Sequence changes in a nanobody designed against a HEAT repeat protein

The target is a HEAT repeat domain-containing protein from Bacillota.

Target sequence: MELIQEYLSLVTDVVFPKEFSEKAYFADFSKEHNRKVTRMRKIAAEIEQKYPELKSEFCKMLSHENAGVRIWVAHHVLEVMNCDKSYRKAALKEIRNQARTDKTANGFGEKVWLKEWYKSHPKDRWI

Starting nanobody binder, numbered sequentially rather than by an antibody scheme: QVQLVESGGGLVQPGRSLRLSCAASGYTFSNITMAWYRQAPGKQRELVASILGDDTIEYADSVKGRFTISRDNGKNTVYLQMNSLKPEDTAVYYCNVYSGRYWGQGTQVTVSS

The two are predicted to dock like this:
């Protein structure tokens, strides 16, 4: 299976969970969620380390039609990959935009992420 | 694998207190942001409290003055002290790290007379 297709399948499941119950939500759902998130991060790291020819295709998902996909891709571009400045700038712009405009808990989470990110990457405030 | 385990939930009468704990494993959590979220049936998940890596603390307006977030980095644990509980605090409470990346399974808090 191509790594890009596996990542897209996982992020789609994370953004649009298909089935749940209150019991599944408490135990199995969070465990499955955390497993998928861990695998997504490993895929991004594997592309960076072993398949640099796939980095451009991965980063093009920053233009995905769905905001949930864009935000996960943006985080992995910044956190685990060494992408060109244009992709890094696009990822930060996506996170800033969702932090500003998403009034749900997800948008608040992006505000918190930006505060932490700028403490360790202060020059990123200006790109 | 990252795991977060919440505990301390239960059924209590209005006006009483509960203390929630979230123990984290599989990652080093010192100086990272940890947060509590809650979700009541039929409602969207909402932030309750967060503690940033520099110990900056934020609360939702609905819980200010009643809830206190704290952490013990030596135990990789974050706490939520909930005082003066109201029926509207009834929800599943979730621990979260990395600003929405990893979630615990939740602990039920029910405030009912």
């Amino acid at each position: 299976m191509e790594l890009i297709q596996e990542y897209l399948s996982l992020v789609t499941d994370v953004v649009f969970p298909k089935e749940f119950s209150e019991k599944a939500y408490f135990a199995d759902f969070s465990k499955e969620h955390n497993r998928k998130v861990t695998r997504m991060r490993k895929i991004a790291a594997e592309i960076e380390q072993k398949y640099p020819e796939l980095k451009s295709e991965f980063c093009k998902m920053l233009s995905h039609e769905n905001a949930g996909v864009r935000i996960w891709v943006a985080h992995h571009v910044l956190e685990v990959m060494n992408c060109d400045k244009s992709y890094r700038k696009a990822a930060l712009k996506e996170i800033r935009n969702q932090a500003r405009t998403d009034k749900t808990a997800n948008g608040f989470g992006e505000k918190v992420w930006l505060k932490e990110w700028y403490k360790s990457h202060p020059k990123d405030r200006w790109i | 694998q990252v795991q977060l385990v919440e505990s301390g939930g239960g059924l209590v009468q209005p006006g009483r207190s509960l203390r929630l704990s979230c123990a984290a494993s599989g990652y080093t959590f010192s100086n990272i942001t940890m947060a509590w979220y809650r979700q009541a049936p039929g409602k969207q998940r909402e932030l309750v409290a967060s503690i940033l890596g520099d110990d900056t603390i934020e609360y939702a307006d609905s819980v200010k003055g009643r809830f206190t977030i704290s952490r013990d980095n030596g135990k990789n644990t974050v706490y939520l002290q909930m005082n003066s509980l109201k029926p509207e605090d009834t929800a599943v409470y979730y621990c979260n790290v990395y600003s929405g990346r990893y979630w615990g399974q939740g602990t039920q808090v029910t405030v009912s007379s």

All structures and binding outcomes described here are computed predictions, and none comes from an experiment.

The first mutant carries Y102P in CDR3 of the binder, where Tyr102 rests against target Asn34 and Val37. Predicted affinity falls far below that of the starting design, which remains the reference. The mutant cannot be placed on the target with confidence, so its contacts are unknown. Proline removes the aromatic ring and constrains the backbone, and either effect could be responsible.

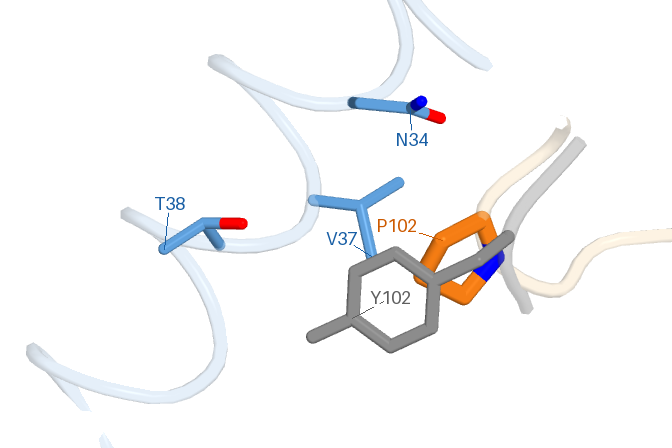
Y102P beside target Asn34, Val37 and Thr38, with the old side chain gray, the new one orange and target residues blue. Here and below, any dashes link polar atoms that lie close in one sampled model; only those that persist from model to model count as bonds in the text.

F29L changes a CDR1 residue that has no steady contact with the target. In the prediction, it leaves the binder binding more tightly, and the mutant becomes the reference. Leu29 makes no steady contact either, so the interface does not explain the gain. An indirect effect on the shape of the loop is possible.

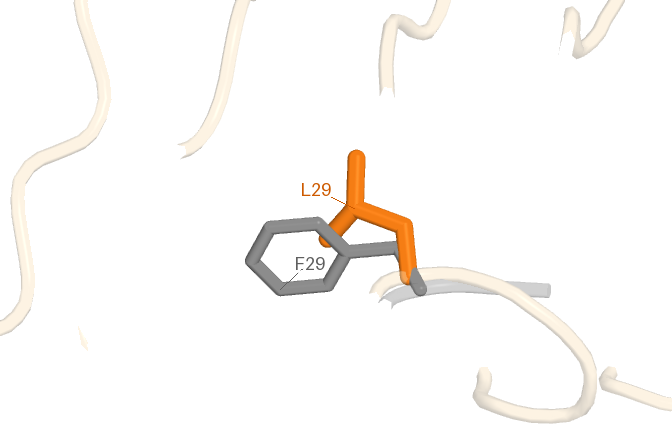
F29L, with no target residue near enough to be drawn.

T33P replaces a CDR1 threonine that touches target Val112 and, in the starting design, hydrogen-bonds to Glu116. Grafting it onto the reference loosens the predicted grip, and it is dropped. Pro33 lies against Glu116, while binder Tyr37 gains a hydrogen bond to the backbone of target Ala105 and binder Leu52 reaches Val112. These additions may not make up for a side chain that cannot donate a hydrogen bond.

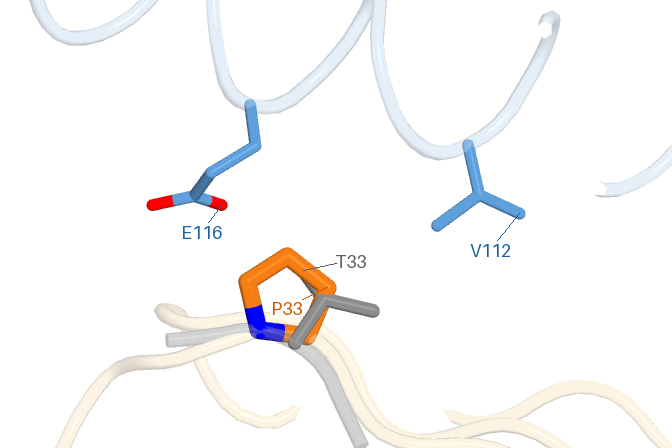
T33P with target Val112 and Glu116.

G100P alters a CDR3 glycine that only grazes target Val37, Arg41, Trp72 and Glu79. The mutant is expected to roughly equal the reference in binding and is not kept. Pro100 settles against Val37 and Arg41, and binder Ser99 gains a hydrogen bond to Glu79. However, binder Tyr98 loses target Val112 and binder Arg101 loses its packing against His75, so gains and losses may cancel.

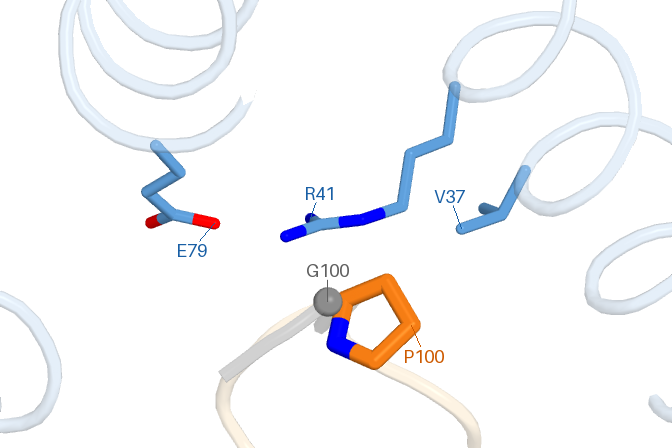
G100P with target Val37, Arg41 and Glu79.

Y98V exchanges a CDR3 tyrosine that lies against target Gly109 and Val112. Predicted affinity after this change stands far above that of the reference, and the mutant takes its place. Val98 contacts Val112 and Trp113. Elsewhere, binder Thr33, Ser50 and Leu52 gain packing against target Glu116, Val112 and Lys119, respectively. The compact hydrophobic side chain probably lets this face of the binder sit closer to the target helix.

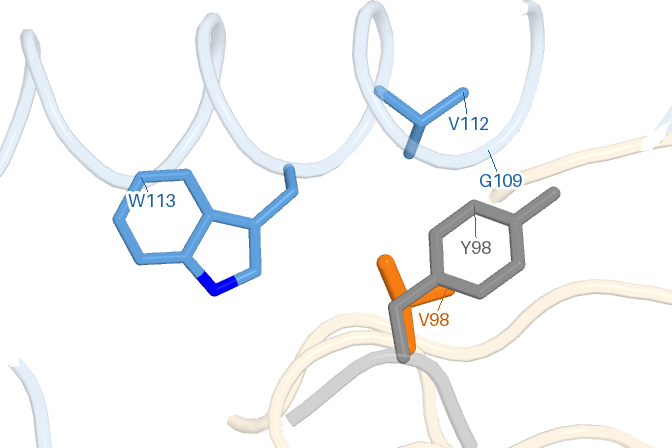
Y98V with target Gly109, Val112 and Trp113.

T33H returns to binder Thr33, which now both touches and hydrogen-bonds to target Glu116. With this change engineered in, the binder is predicted to be a much looser partner, and threonine stays. His33 contacts Val112 and Glu116 without the hydrogen bond. Binder Ser50, Leu52 and Arg101 lose their packing against target Val112, Lys119 and His75, respectively. The ring likely holds the surfaces apart, and both changes at this position suggest a need for a small hydrogen-bond donor.

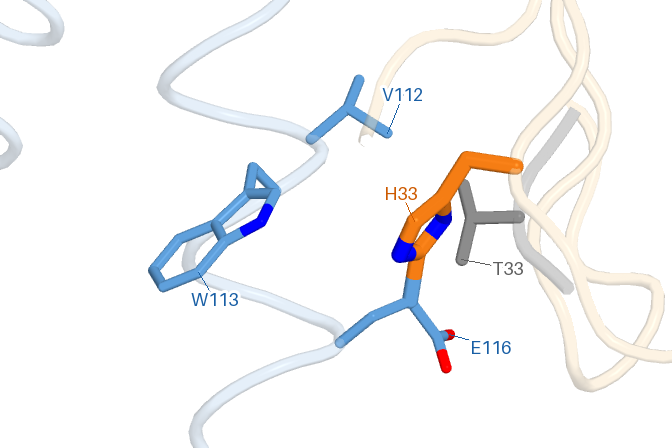
T33H with target Val112, Trp113 and Glu116.

Y102W enlarges binder Tyr102, which in the current reference covers target Asn34 and Val37 and hydrogen-bonds to Thr38. Predicted affinity approximately matches that of the reference, which is retained. Trp102 preserves these interactions and also reaches Arg41. Another aromatic ring with a polar group appears to serve equally well, with no clear benefit from the extra reach.

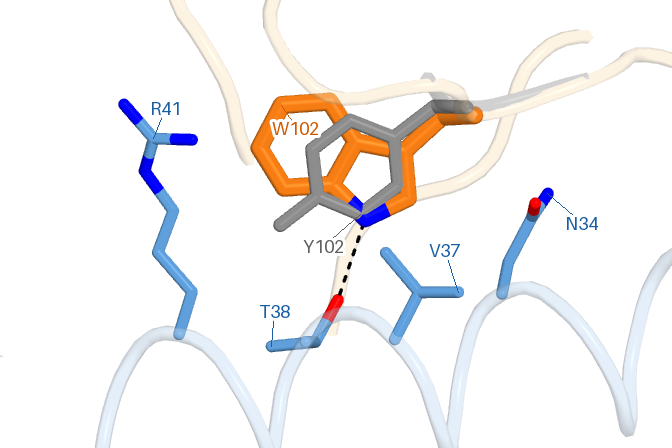
Y102W with target Asn34, Val37, Thr38 and Arg41.

Y102S puts a small side chain in place of the same tyrosine, the partner of target Asn34, Val37 and Thr38. It probably leaves the binder binding far less tightly, according to the prediction, and is discarded. Ser102 only brushes Asn34 and Val37 and makes no bond to Thr38, while binder Arg45 loses target Ala105. A hydroxyl seems to be of little use without the ring that carries it to the helix.

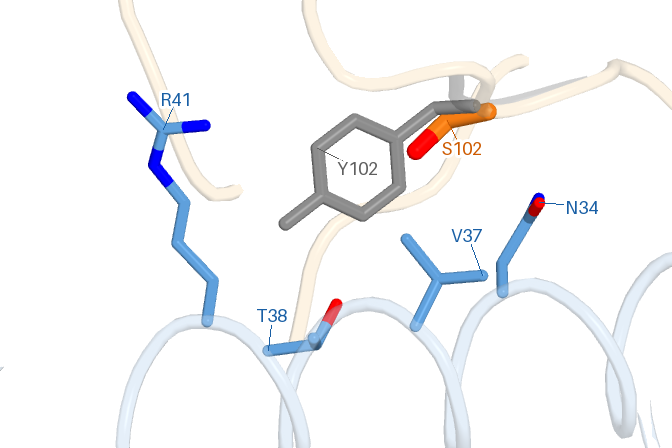
Y102S with target Asn34, Val37, Thr38 and Arg41.

R101G removes a CDR3 side chain that lies against target Trp72 and His75 and forms a salt bridge with Glu110; the residue's backbone hydrogen-bonds to target His33. Adding the change improves the predicted grip, and this mutant becomes the reference. Gly101 keeps only the backbone bond, and binder Gln1 gains contact with target Arg35. The contacts alone do not account for the gain. Confining a long, charged side chain may cost more than it returns, or glycine may relax the loop.

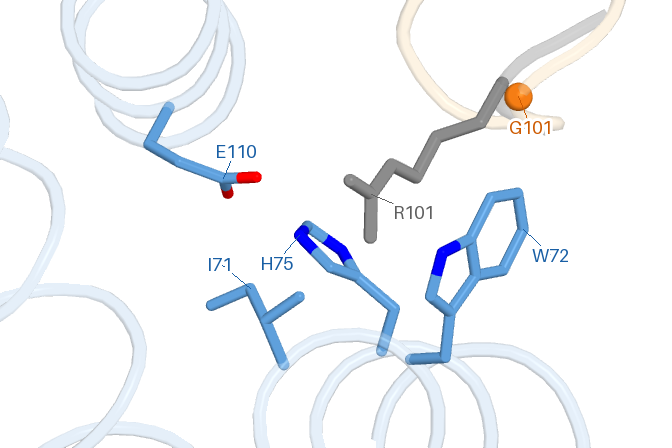
R101G with target Ile71, Trp72, His75 and Glu110.

T56S trims a methyl group from a CDR2 threonine that hydrogen-bonds to target Lys119. The mutant is expected to bind about as well as the reference and is not adopted. Ser56 makes the same bond, which suggests that the methyl group contributes little.

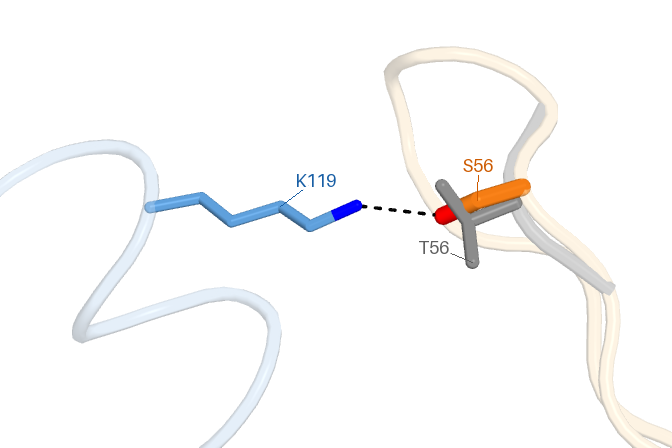
T56S with target Lys119.

G53R adds a long, basic side chain to a CDR2 glycine whose backbone hydrogen-bonds to target Glu116. Computed affinity stands about level with that of the reference, so glycine stays. Arg53 keeps the backbone bond and lies against Glu116 without forming a salt bridge, while binder Gln105 loses target Phe26. The backbone appears to supply the useful interaction here.

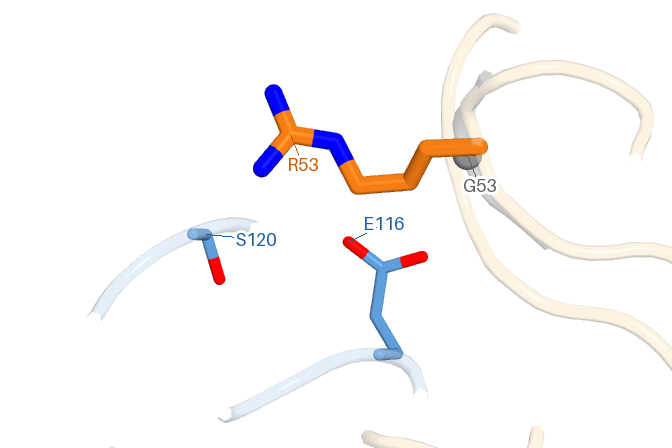
G53R with target Glu116 and Ser120.

Y102R places a charged residue where binder Tyr102 meets target Asn34, Val37 and Thr38. If it is introduced, the target is predicted to find the binder a looser partner, and it is not carried forward. Arg102 retains Asn34 and the hydrogen bond to Thr38 but misses Val37. Binder Ser99 gains a bond to target Glu79, whereas binder Gln1 and Gln105 lose target Arg35 and Phe26. The Thr38 bond thus seems insufficient without a ring covering Val37.

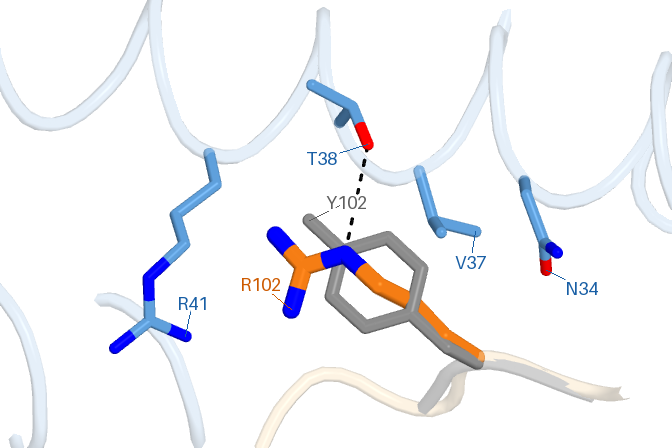
Y102R with target Asn34, Val37, Thr38 and Arg41.

L52K changes the CDR2 leucine that rests against target Lys115 and Lys119. Predicted affinity decreases sharply relative to the reference, and leucine is kept. Lys52 brings its positive charge close to Lys115. Binder Val98 gains target Gly109, but binder Thr33, Arg45 and Ser50 lose their packing against Glu116, Ala105 and Val112. Leucine presumably suits the hydrocarbon stems of the target lysines, whereas another lysine is repelled and disturbs the surrounding fit.

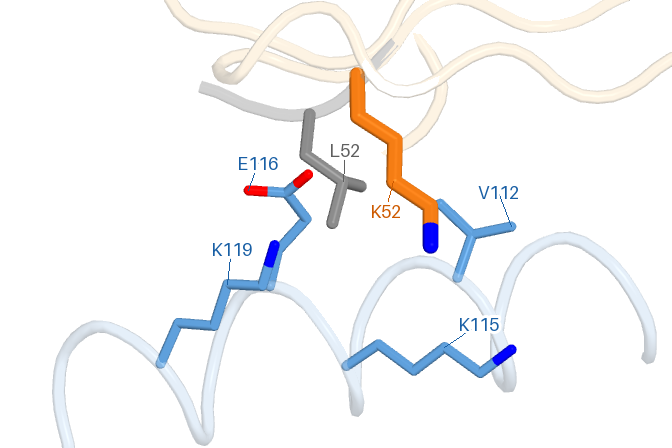
L52K with target Val112, Lys115, Glu116 and Lys119.

S99L replaces a CDR3 serine that now makes only marginal contact with target Arg41, Glu79 and Trp113. The prediction has the binder binding about as tightly as before, and the reference stands. Leu99 does lie against Trp113 and Glu116, but this added contact apparently brings no net benefit.

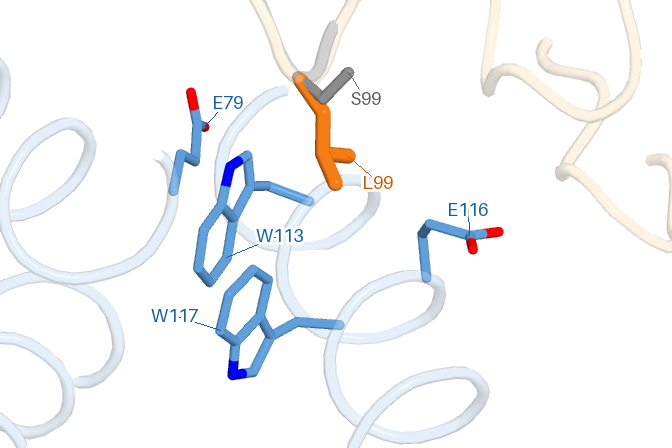
S99L with target Glu79, Trp113, Glu116 and Trp117.

S99G removes the side chain of the same serine, at the fringe of target Arg41, Glu79 and Trp113. Grafting it onto the reference leaves the predicted grip essentially unchanged, and it is set aside. Gly99 skims these residues and His75, while binder Tyr102 gains packing against target Thr38 and Arg41. The serine side chain appears dispensable.

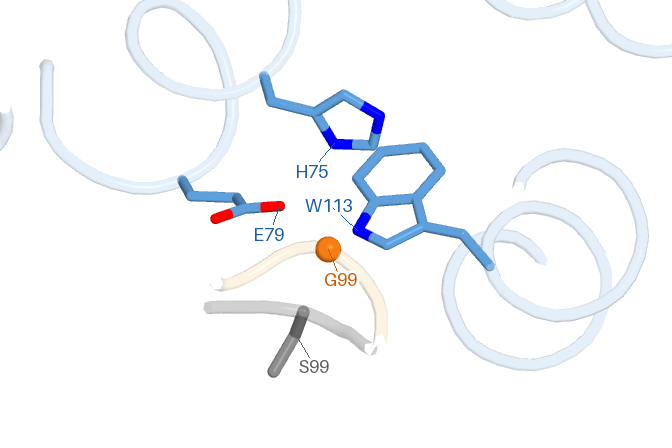
S99G with target His75, Glu79 and Trp113.

Y102S is now applied to the reference containing Gly101, in which binder Tyr102 still engages target Asn34, Val37 and Thr38. The mutant is expected to fall far short of the reference in binding and is again discarded. Ser102 scarcely reaches Asn34 and Val37, and the Thr38 bond disappears. Binder Ser99 gains a bond to target Glu79, and binder Gln1 loses Arg35. The preference for a ring seems to hold with either arginine or glycine next door.

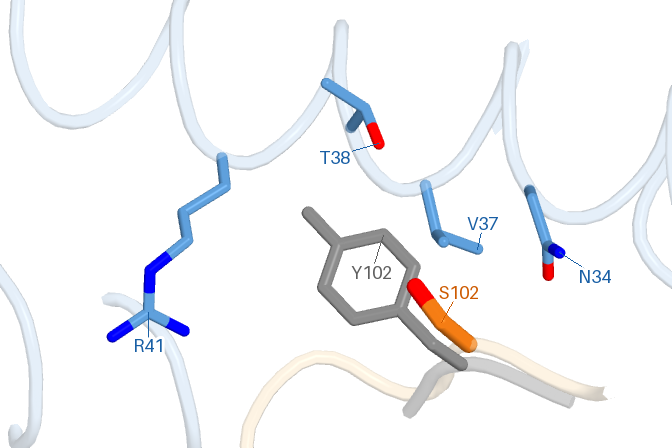
Y102S in the Gly101 background, with target Asn34, Val37, Thr38 and Arg41.

S50D introduces an acid at a CDR2 serine that touches target Val112. Predicted affinity afterward is about level with that of the reference, and serine is retained. Asp50 keeps the Val112 contact and gains no salt bridge, so the charge appears to be tolerated without being used.

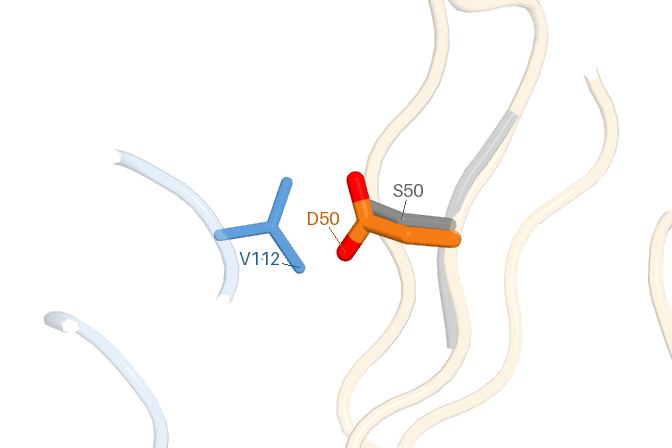
S50D with target Val112.

Y102N substitutes a short amide for binder Tyr102, which contacts target Asn34, Val37 and Thr38. With it, the binder is predicted to be a looser partner, and tyrosine stays. Asn102 keeps only Asn34. Binder Val92 gains target Tyr25, but binder Thr33 and Gln105 lose packing against Glu116 and Phe26. Like the other non-aromatic replacements, asparagine probably covers too little of this helix.

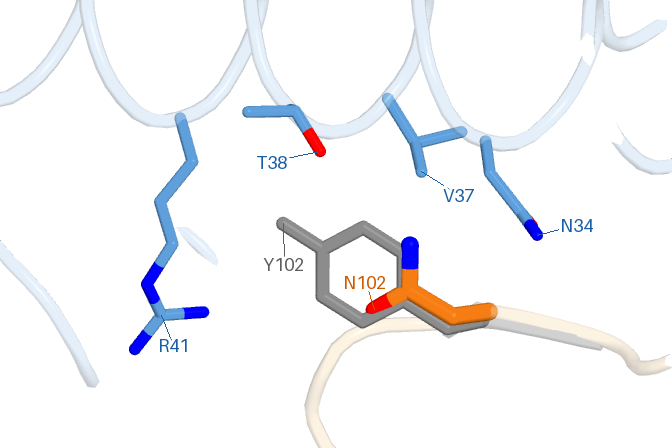
Y102N with target Asn34, Val37, Thr38 and Arg41.

S99T adds a methyl group to binder Ser99, which lightly touches target Arg41, Glu79 and Trp113. Predicted affinity roughly matches that of the reference, and the change is not kept. Thr99 remains at the margin of Glu79 and Trp113, and binder Gln105 loses target Phe26. With leucine, glycine and threonine all neutral, this position seems to contribute little.

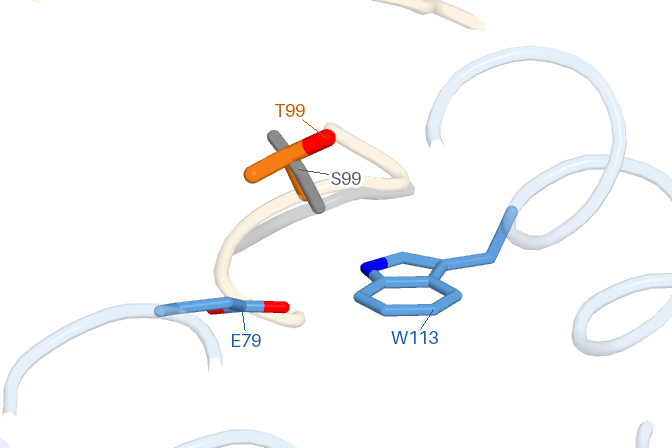
S99T with target Glu79 and Trp113.

The best design is F29L/Y98V/R101G. It is predicted to bind far better than the starting nanobody, and its interface is modelled with confidence.

Final sequence: QVQLVESGGGLVQPGRSLRLSCAASGYTLSNITMAWYRQAPGKQRELVASILGDDTIEYADSVKGRFTISRDNGKNTVYLQMNSLKPEDTAVYYCNVVSGGYWGQGTQVTVSS

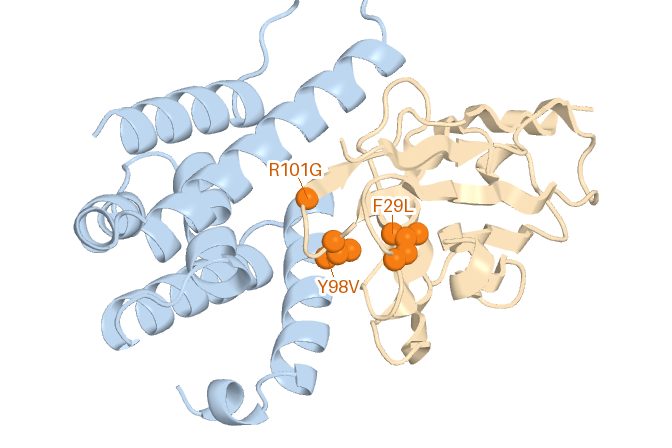
The final complex, with the target pale blue, the binder pale orange and the side chains that differ from the start shown as orange spheres.

The predictions favor a binder that fits closely against two helical stretches of the target. Along target Asn34, Val37 and Thr38, they favor tyrosine or tryptophan at binder position 102. Binder Gly101 and Trp103 add backbone hydrogen bonds to target His33 and Asn34, and glycine is preferred to arginine at 101.

Along target Val112 to Lys119, they favor compact, hydrophobic valine at binder position 98, threonine at 33 to hydrogen-bond with Glu116, and uncharged leucine at 52. Binder Asp54 and Glu58 form salt bridges with target Lys119 and Lys115, and binder Tyr37, Arg45 and Leu47 cover target Ala105 and Phe108, although none of these residues was varied. Away from the interface, leucine is preferred to phenylalanine at 29.

Binder positions 50, 53, 56, 99 and 100 tolerate the changes tried without clear gain. The predictions argue against non-aromatic residues at 102, proline or histidine at 33, the bulk of tyrosine at 98, and a positive charge at 52 beside the target's lysines.